# Reading side chains at an interface: a minibinder for a DUF4265 protein

The target is a DUF4265 domain-containing protein from Bacteroidota: MAHTFYSYLAFITPGSDASLITLKNNLETFYEKSEIENKPEIVLNDQQIDIVFDDEYQFYIAFSQEEYVNEEALELAQENELDWNENVIDKAKLETCHKRFEIWGDDDFDMDYFNDSLFIIEQIEKFNDVIIFAVQ

The starting design is a minibinder of 63 residues: LSEEKEKKLKILDEANDKLRKFYESVHAEMRKIGASSGEFKPILLIMGRISDFIQEKKKEVLQ

This is the structural model for those sequences.
Amino acid sequence: MAHTFYSYLAFITPGSDASLITLKNNLETFYEKSEIENKPEIVLNDQQIDIVFDDEYQFYIAFSQEEYVNEEALELAQENELDWNENVIDKAKLETCHKRFEIWGDDDFDMDYFNDSLFIIEQIEKFNDVIIFAVQ
Amino acid sequence: LSEEKEKKLKILDEANDKLRKFYESVHAEMRKIGASSGEFKPILLIMGRISDFIQEKKKEVLQ
């Protein structure tokens, strides 16, 4: 079984300003202004951003608006675990999502890129009305 | 590489393995309530600092 590191889904509501091109620009700006020495190249091709570091380590951010996106959002909205945290997740908004980002990275057993995974999530959190889940 | 350096690197590698397993456990719990939840962000930041410390020490040993 493939074990995907740093895996997240970011569901996008209809009113959200989220887009891959804006995300790419925000990530570039974040790293440009940072004191981080190992700055990645950020490449947008079609419906995917590749974030490429010097040693060829990569994160991937894929955009989708296929029918399965809303189907999976509806399944997540019905899970019992979300009920005990209802003030954290707006189920009604989740059910309206037809677009998402899927985020993952290469294997990173030494956790060299753990902090970079958090930087990516923080940039995505800056968009309005995006709902983020950790996935396996 | 000296014996002393090899022992230090082994300890640091074992610490990293334990940190990774802890992260995997936390990550599994985060999917139930959303990764961006305020409740889990502080522990992720602490794990990031631990990871930085381990990598810094490995670099010092190899100098």
């Amino acid at each position: 079984m493939a074990h995907t590191f740093y895996s997240y889904l970011a569901f996008i509501t209809p009113g959200s300003d989220a887009s891959l091109i804006t995300l790419k620009n925000n990530l570039e700006t974040f790293y440009e202004k940072s004191e981080i020495e190992n700055k990645p190249e950020i490449v947008l091709n079609d419906q995917q951003i590749d974030i490429v570091f010097d040693d060829e380590y990569q994160f991937y951010i894929a955009f989708s608006q296929e029918e399965y996106v809303n189907e999976e959002a509806l399944e997540l909205a019905q899970e019992n675990e979300l009920d005990w945290n209802e003030n954290v997740i707006d189920k009604a908004k989740l059910e309206t999502c037809h677009k998402r980002f899927e985020i993952w990275g290469d294997d990173d057993f030494d956790m060299d890129y753990f902090n970079d995974s958090l930087f990516i999530i923080e940039q995505i959190e800056k968009f309005n009305d995006v709902i983020i889940f950790a996935v396996q | 590489l000296s014996e002393e350096k090899e022992k230090k690197l082994k300890i640091l590698d074992e610490a990293n393995d334990k940190l990774r397993k802890f992260y995997e456990s936390v990550h599994a719990e985060m999917r139930k309530i959303g990764a961006s939840s305020g409740e889990f962000k502080p522990i992720l930041l602490i794990m990031g600092r631990i990871s930085d410390f381990i990598q810094e020490k490995k670099k010092e040993v190899l100098q």

The target's site combines a helix bearing F114, N115, L118, E122 and E125, strands carrying Y8 and I132 to A134, and loops around W84 and M111. The binder meets it with two helices joined by a short loop. Its first helix runs from target M111 toward A134, its loop lies beside target I132, and its second helix follows the target's helix.

All structures and binding effects here are computed rather than measured, so any of them may be mistaken. Each variant is built on the current lead, the best design up to that point, and compared with it.

## 1. R31V and S36T

Are R31V and S36T expected to increase the binder's affinity? Yes, a large increase is expected.

Late in the first helix, R31 rests against target A134 alone, whereas valine also reaches V135 and Q136. In the binder's loop, position 36 trades target E125 for F133, and neighbouring S37 gains a backbone hydrogen bond with target I132. Short, branched side chains plausibly suit this largely nonpolar stretch. Both changes enter the current lead.

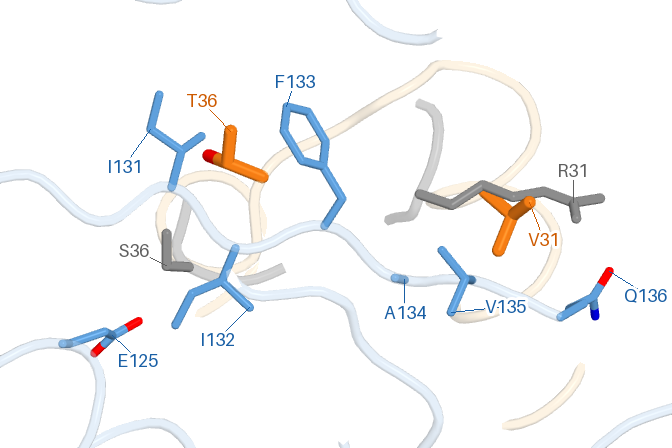
R31V and S36T near target E125 and I131 to Q136, with old side chains in gray, new ones in orange and target residues in blue. In every panel, a dashed line is a polar contact in that particular model; the text goes by what most predictions agree on, which may be fewer bonds.

## 2. N16Y and E39K

What do N16Y and E39K do to target engagement? Much weaker engagement is predicted.

Binder N16, in the first helix, hydrogen-bonds to the backbone of target D110, while E39, in the second, sits near the like charge of target D83. Reversing that charge sounds attractive, but the variant cannot be placed reliably on the target, so contacts cannot tell us which change does the harm. Neither is kept.

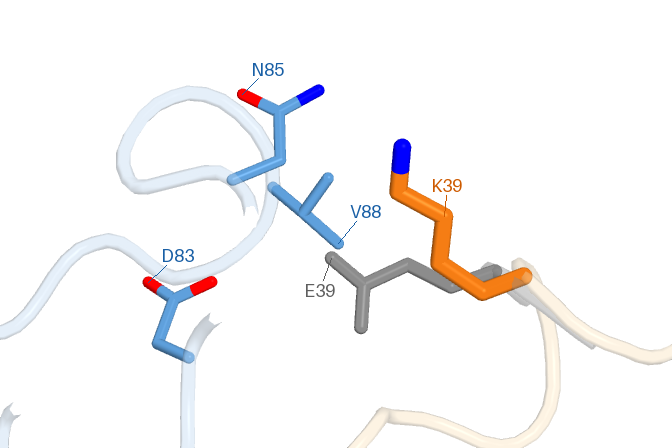
E39K with target D83, N85 and V88.

## 3. Y23T

Does Y23T make a better binder, a worse one or an equivalent? A far worse one, by prediction.

From the first helix, Y23 nestles against target Y6, M111 and F114. The threonine variant has no dependable modelled position, but a likely explanation is that so short a side chain cannot fill the ring's place. The current lead retains tyrosine.

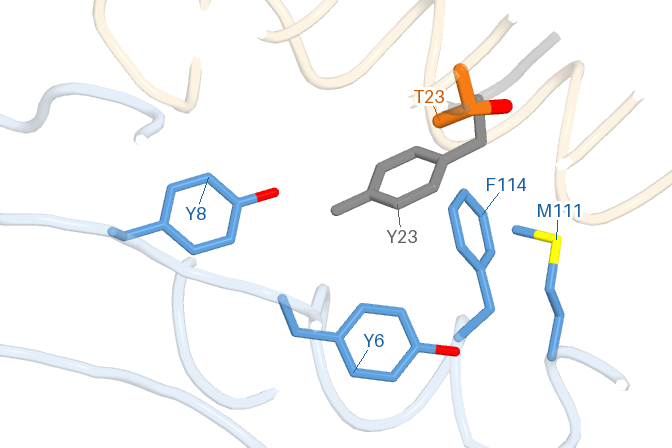
Y23T with target Y6, Y8, M111 and F114.

## 4. H27Q

Does H27Q reduce how well the binder holds the target? Yes, the predicted hold is reduced.

In the first helix, H27 does two jobs: it hydrogen-bonds to the target backbone at S7 and V135, and it presses against target Y8 and A134. Glutamine preserves only the S7 bond, suggesting that a flexible amide cannot match the ring's geometry. Histidine stays.

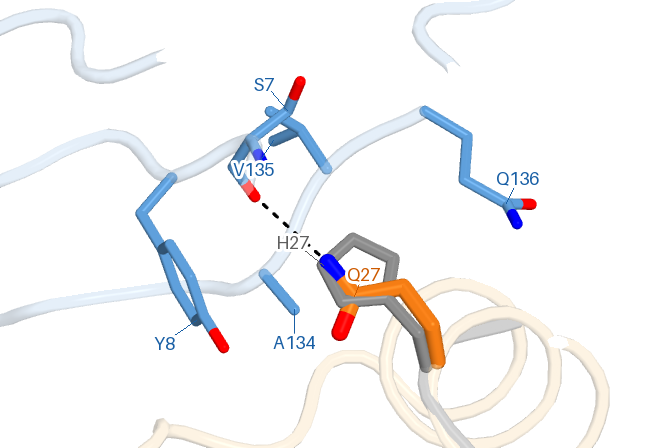
H27Q with target S7, Y8, A134 and V135.

## 5. V31D

Is the V31D variant worse at binding than the current lead? Yes, it is computed to be worse.

Aspartate still touches target V135 and Q136 and even adds a hydrogen bond to the Q136 backbone, but it loses A134. That bond probably fails to repay the cost of putting a carboxylate against a nonpolar patch. Valine is retained.

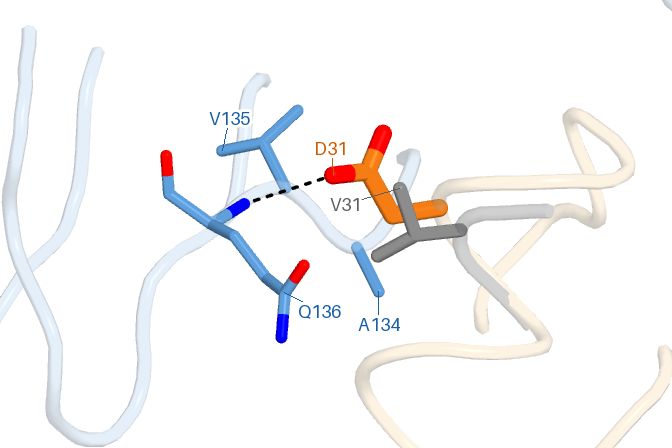
V31D with target A134, V135 and Q136.

## 6. T36S

Is T36S expected to increase affinity? No, a decrease is expected.

Threonine lies against target F133, while serine merely grazes target I132, and binder S37 loses its packing there too. This reversal isolates one of the first variant's changes and suggests that a single methyl group helps seat the loop. Threonine remains.

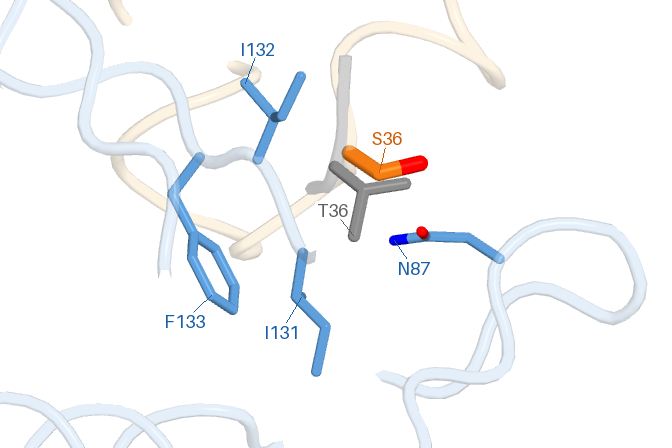
T36S with target N87, I132 and F133.

## 7. N16S and G48E

What follows for engagement from N16S and G48E? The prediction is much weaker engagement.

Serine at binder position 16 gives up the hydrogen bond to target D110. In the second helix, the backbone of G48 bonds to target N115; glutamate loses that bond and lies against target F114, N115 and L118. A charged side chain may fit poorly where the helices approach closely, though either change could be responsible. Both are dropped.

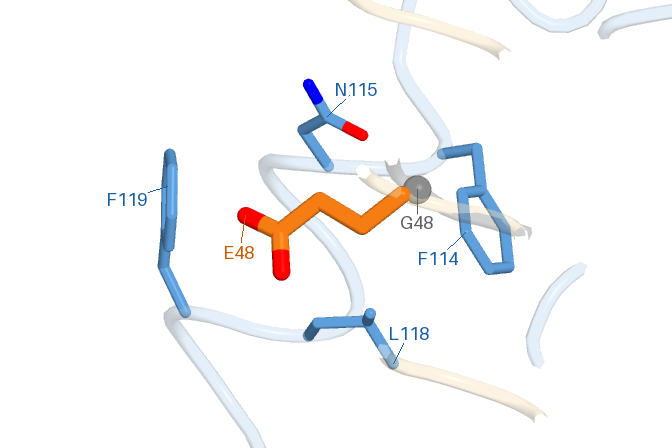
G48E with target F114, N115, L118 and F119.

## 8. A35K

How does A35K rate: better, worse or equivalent? It is modelled as a far worse binder.

In the binder's loop, A35 only brushes target I132, F133 and A134. Lysine forms a salt bridge with target D90, but binder S37 loses its backbone bond and packing with target I132. The new charge pair seems to come at the expense of the loop's fit, and alanine stays.

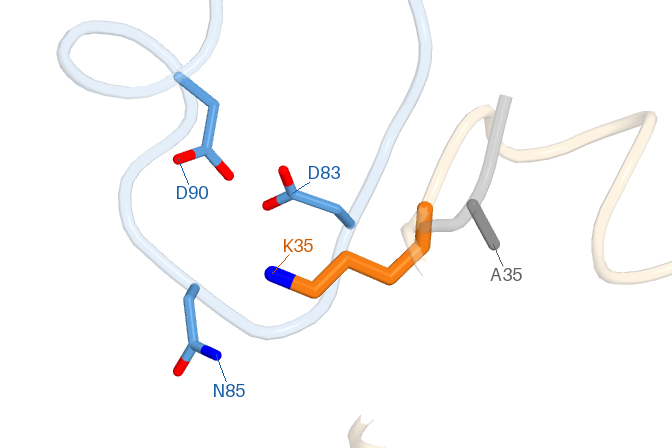
A35K with target D83, N85 and D90.

## 9. G34E and T36Y

Do G34E and T36Y loosen the binder's hold? Yes, a looser hold is predicted.

Binder G34 scarcely meets target F133; glutamate packs there but also approaches the like charge of target E79. Tyrosine at 36 adds target I132 to threonine's F133 contact, yet binder S37 again loses its bond to I132. Repulsion, crowding or both may be at work in the loop. The current lead is unchanged.

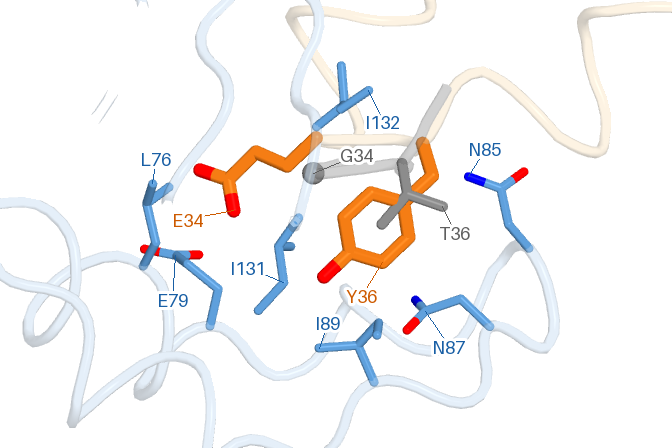
G34E and T36Y with target L76, E79, I89 and I132.

## 10. A35K and F40N

Does the variant with A35K and F40N bind worse than the current lead? Yes, far worse in the prediction.

This time lysine finds no salt bridge and only skims the target. In the second helix, asparagine gives up the contact F40 makes with target W84. The binder also loses hydrogen bonds from H27 to target S7 and from S37 to target I132. Both A35K variants lose that last bond, hinting that lysine displaces the loop. Neither change survives.

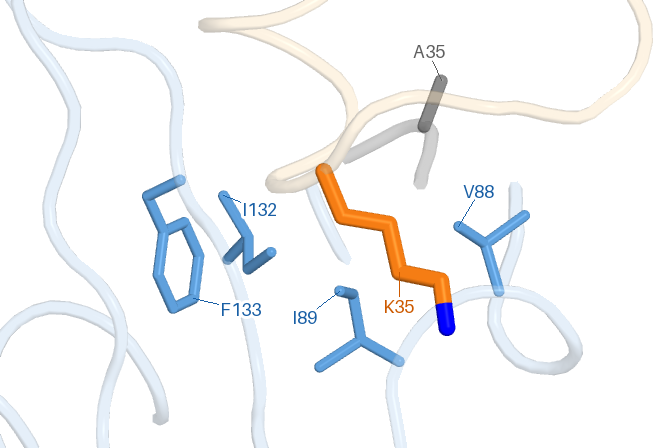
A35K with target V88, I89, I132 and F133, the old binder laid onto the new pose.

## 11. K41R and M47A

Should we expect K41R and M47A to raise affinity? No, it is expected to fall.

Both sit in the second helix. K41 forms salt bridges with target E122 and E125, whereas arginine keeps only E125. Alanine at 47 still touches target F114 but offers less nonpolar surface than methionine. Either loss could matter, and both changes are set aside.

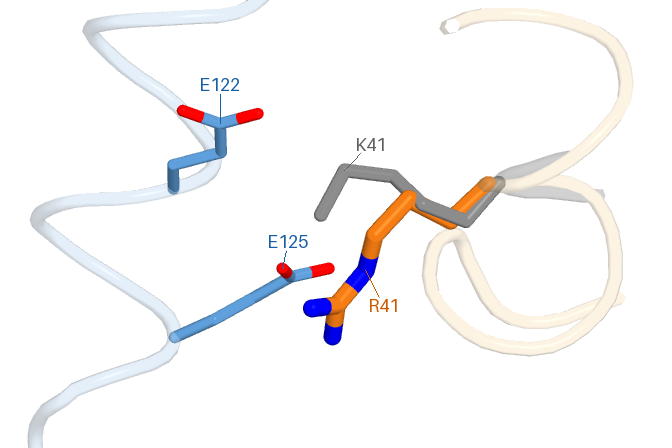
K41R with target E122 and E125.

## 12. Y23H and E39Q

What consequence do Y23H and E39Q have for engagement? Stronger engagement is predicted.

Histidine keeps tyrosine's contacts with target Y6, M111 and F114, which supports the idea that this spot wants a ring. Glutamine at 39 removes a negative charge near target D83 and settles against target W84 and I89, while the backbone of binder G34 gains a bond to target N80. Relieved repulsion is plausible, but neither change is tested alone. Both join the current lead.

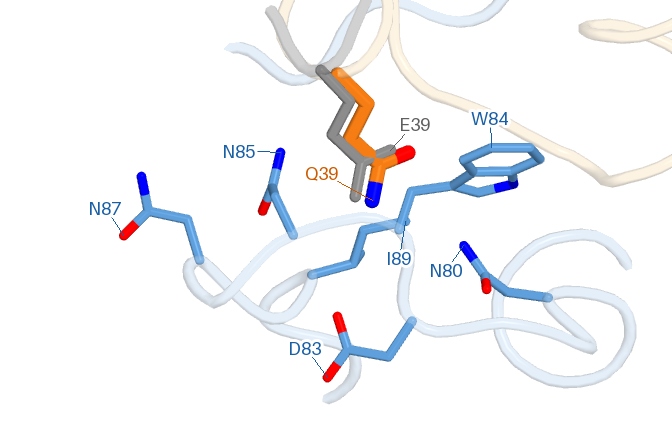
E39Q with target N80, D83, W84 and I89.

## 13. T36P and I43D

Do T36P and I43D give a better, worse or equivalent binder? The computed result is far worse.

In the current lead, T36 touches target I89 and F133. Proline keeps only I89 and restricts the loop's backbone, and binder Q39 loses target W84. Position 43, in the second helix, has no lasting target contact with either side chain, so any harm from aspartate is probably indirect, perhaps through a less stable helix. Neither is adopted.

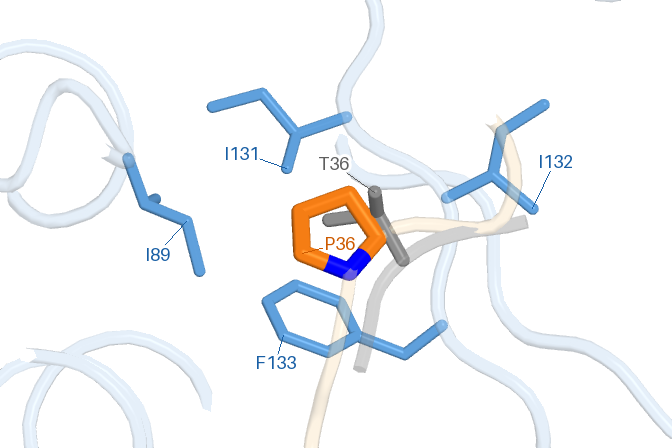
T36P with target I89, I132 and F133.

## 14. A35S and L44Q

Do A35S and L44Q weaken the hold on the target? Yes, the modelled hold is weaker.

In the second helix, L44 leans on target L118. Glutamine keeps that contact and adds target F114 and a hydrogen bond to target Y8. Serine at 35 hardly meets the target, and binder T36 loses target I89 and F133. Added polarity in nonpolar surroundings, or a shifted loop, may outweigh the new bond. The current lead stands.

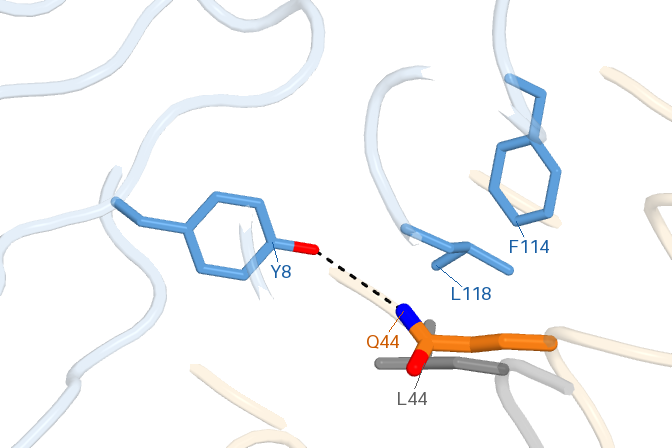
L44Q with target Y8, F114 and L118.

## 15. H27V and G34W

Is the variant with H27V and G34W worse at binding? Yes, it is predicted to be worse.

Tryptophan in the loop spreads across target L76, E81, L82 and F133, where glycine offers only a backbone bond to target N80. Valine at 27, however, exchanges all of histidine's bonds and packing for a contact with target Q136. That loss fits the H27Q result, although tryptophan's own effect remains unknown. Both changes are left behind.

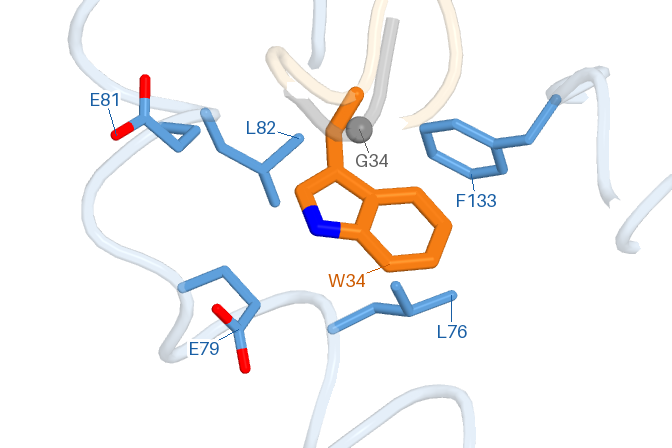
G34W with target L76, E81, L82 and F133.

## 16. S37N and F40Y

Are S37N and F40Y expected to increase affinity? No, essentially no change is expected.

At the start of the second helix, N37 preserves serine's hydrogen bonds to target E125 and the I132 backbone, and adds target I121. Tyrosine at 40 lets go of target W84, and binder L44 leaves target L118. These shifts may cancel or may each matter little. Neither change is carried forward.

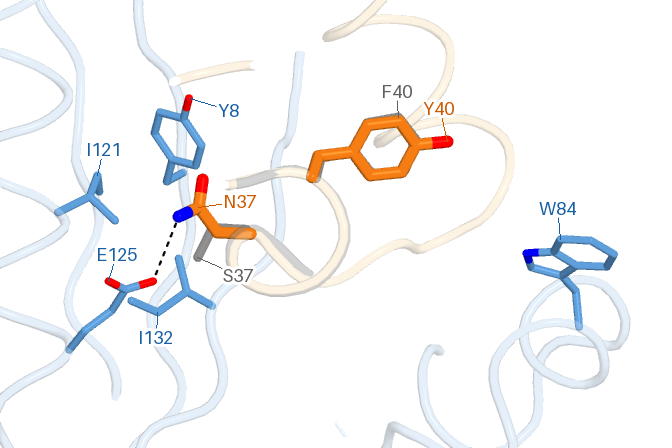
S37N and F40Y with target W84, I121, E125 and I132.

## 17. S37E and D52N

What happens to engagement with S37E and D52N? It is predicted to stay about the same.

Glutamate keeps the backbone bond to target I132 and reaches target Y8 and I121, but replaces serine's hydrogen bond to target E125 with a nearby like charge. Farther along the second helix, asparagine loses the bond from D52 to target N115. Extra packing may offset these costs. The current lead remains as it is.

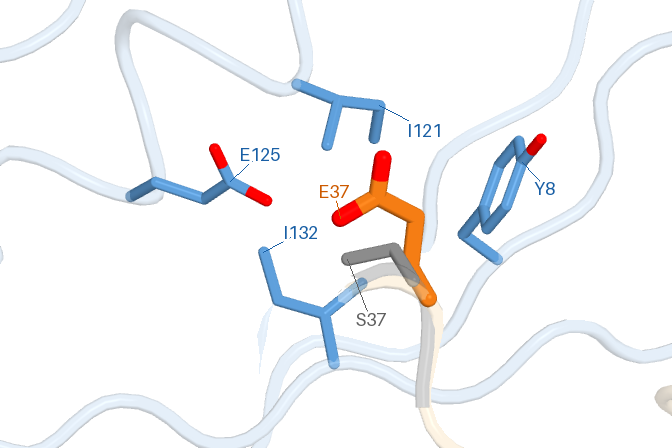
S37E with target Y8, I121, E125 and I132.

## 18. S37Y

Is the binder better, worse or equivalent with S37Y? Better, according to the prediction.

Tyrosine keeps serine's backbone bond to target I132 and lies against target Y8, I121, E122, E125 and I132, hydrogen-bonding to E122 in place of E125. Although binder L44 loses target L118, the ring appears to fill this space more fully than asparagine or glutamate, and it brings no negative charge. The change is kept.

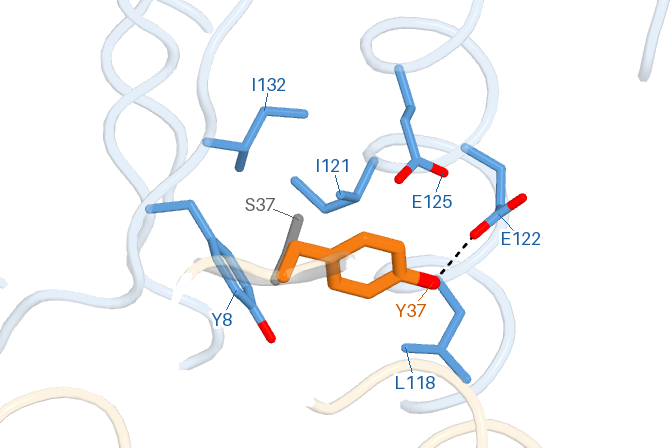
S37Y with target Y8, I121, E122, E125 and I132.

## What does this target want?

The best design overall carries Y23H, R31V, S36T, S37Y and E39Q, and is predicted to bind far better than the start: LSEEKEKKLKILDEANDKLRKFHESVHAEMVKIGATYGQFKPILLIMGRISDFIQEKKKEVLQ

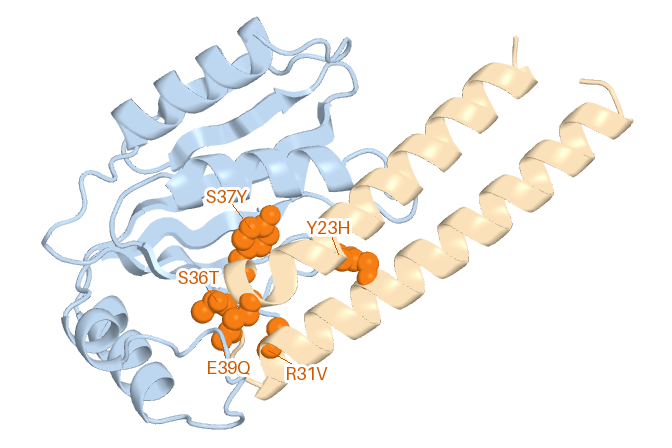
The whole final complex, with the target in pale blue, the binder in pale orange and side chains that differ from the start as orange spheres.

On the binder's first helix, the predictions favor a ring at 23 against target Y6, M111 and F114, histidine at 27 to bridge the target backbone at S7 and V135, and valine at 31 beside target A134. In the loop they favor alanine at 35 and threonine at 36, against target F133.

On the second helix they favor tyrosine at 37, with its backbone paired to target I132. With less certainty, since the evidence comes from paired changes, they also favor neutral glutamine at 39, lysine at 41 for target E122 and E125, methionine at 47 and glycine at 48.

The predictions argue against losing the rings at 23 and 27, placing aspartate at 31 or lysine at 35, and disturbing the backbone pairing with target I132. A new hydrogen bond or salt bridge appears in several variants that fare worse, so weigh each one against the fit it displaces.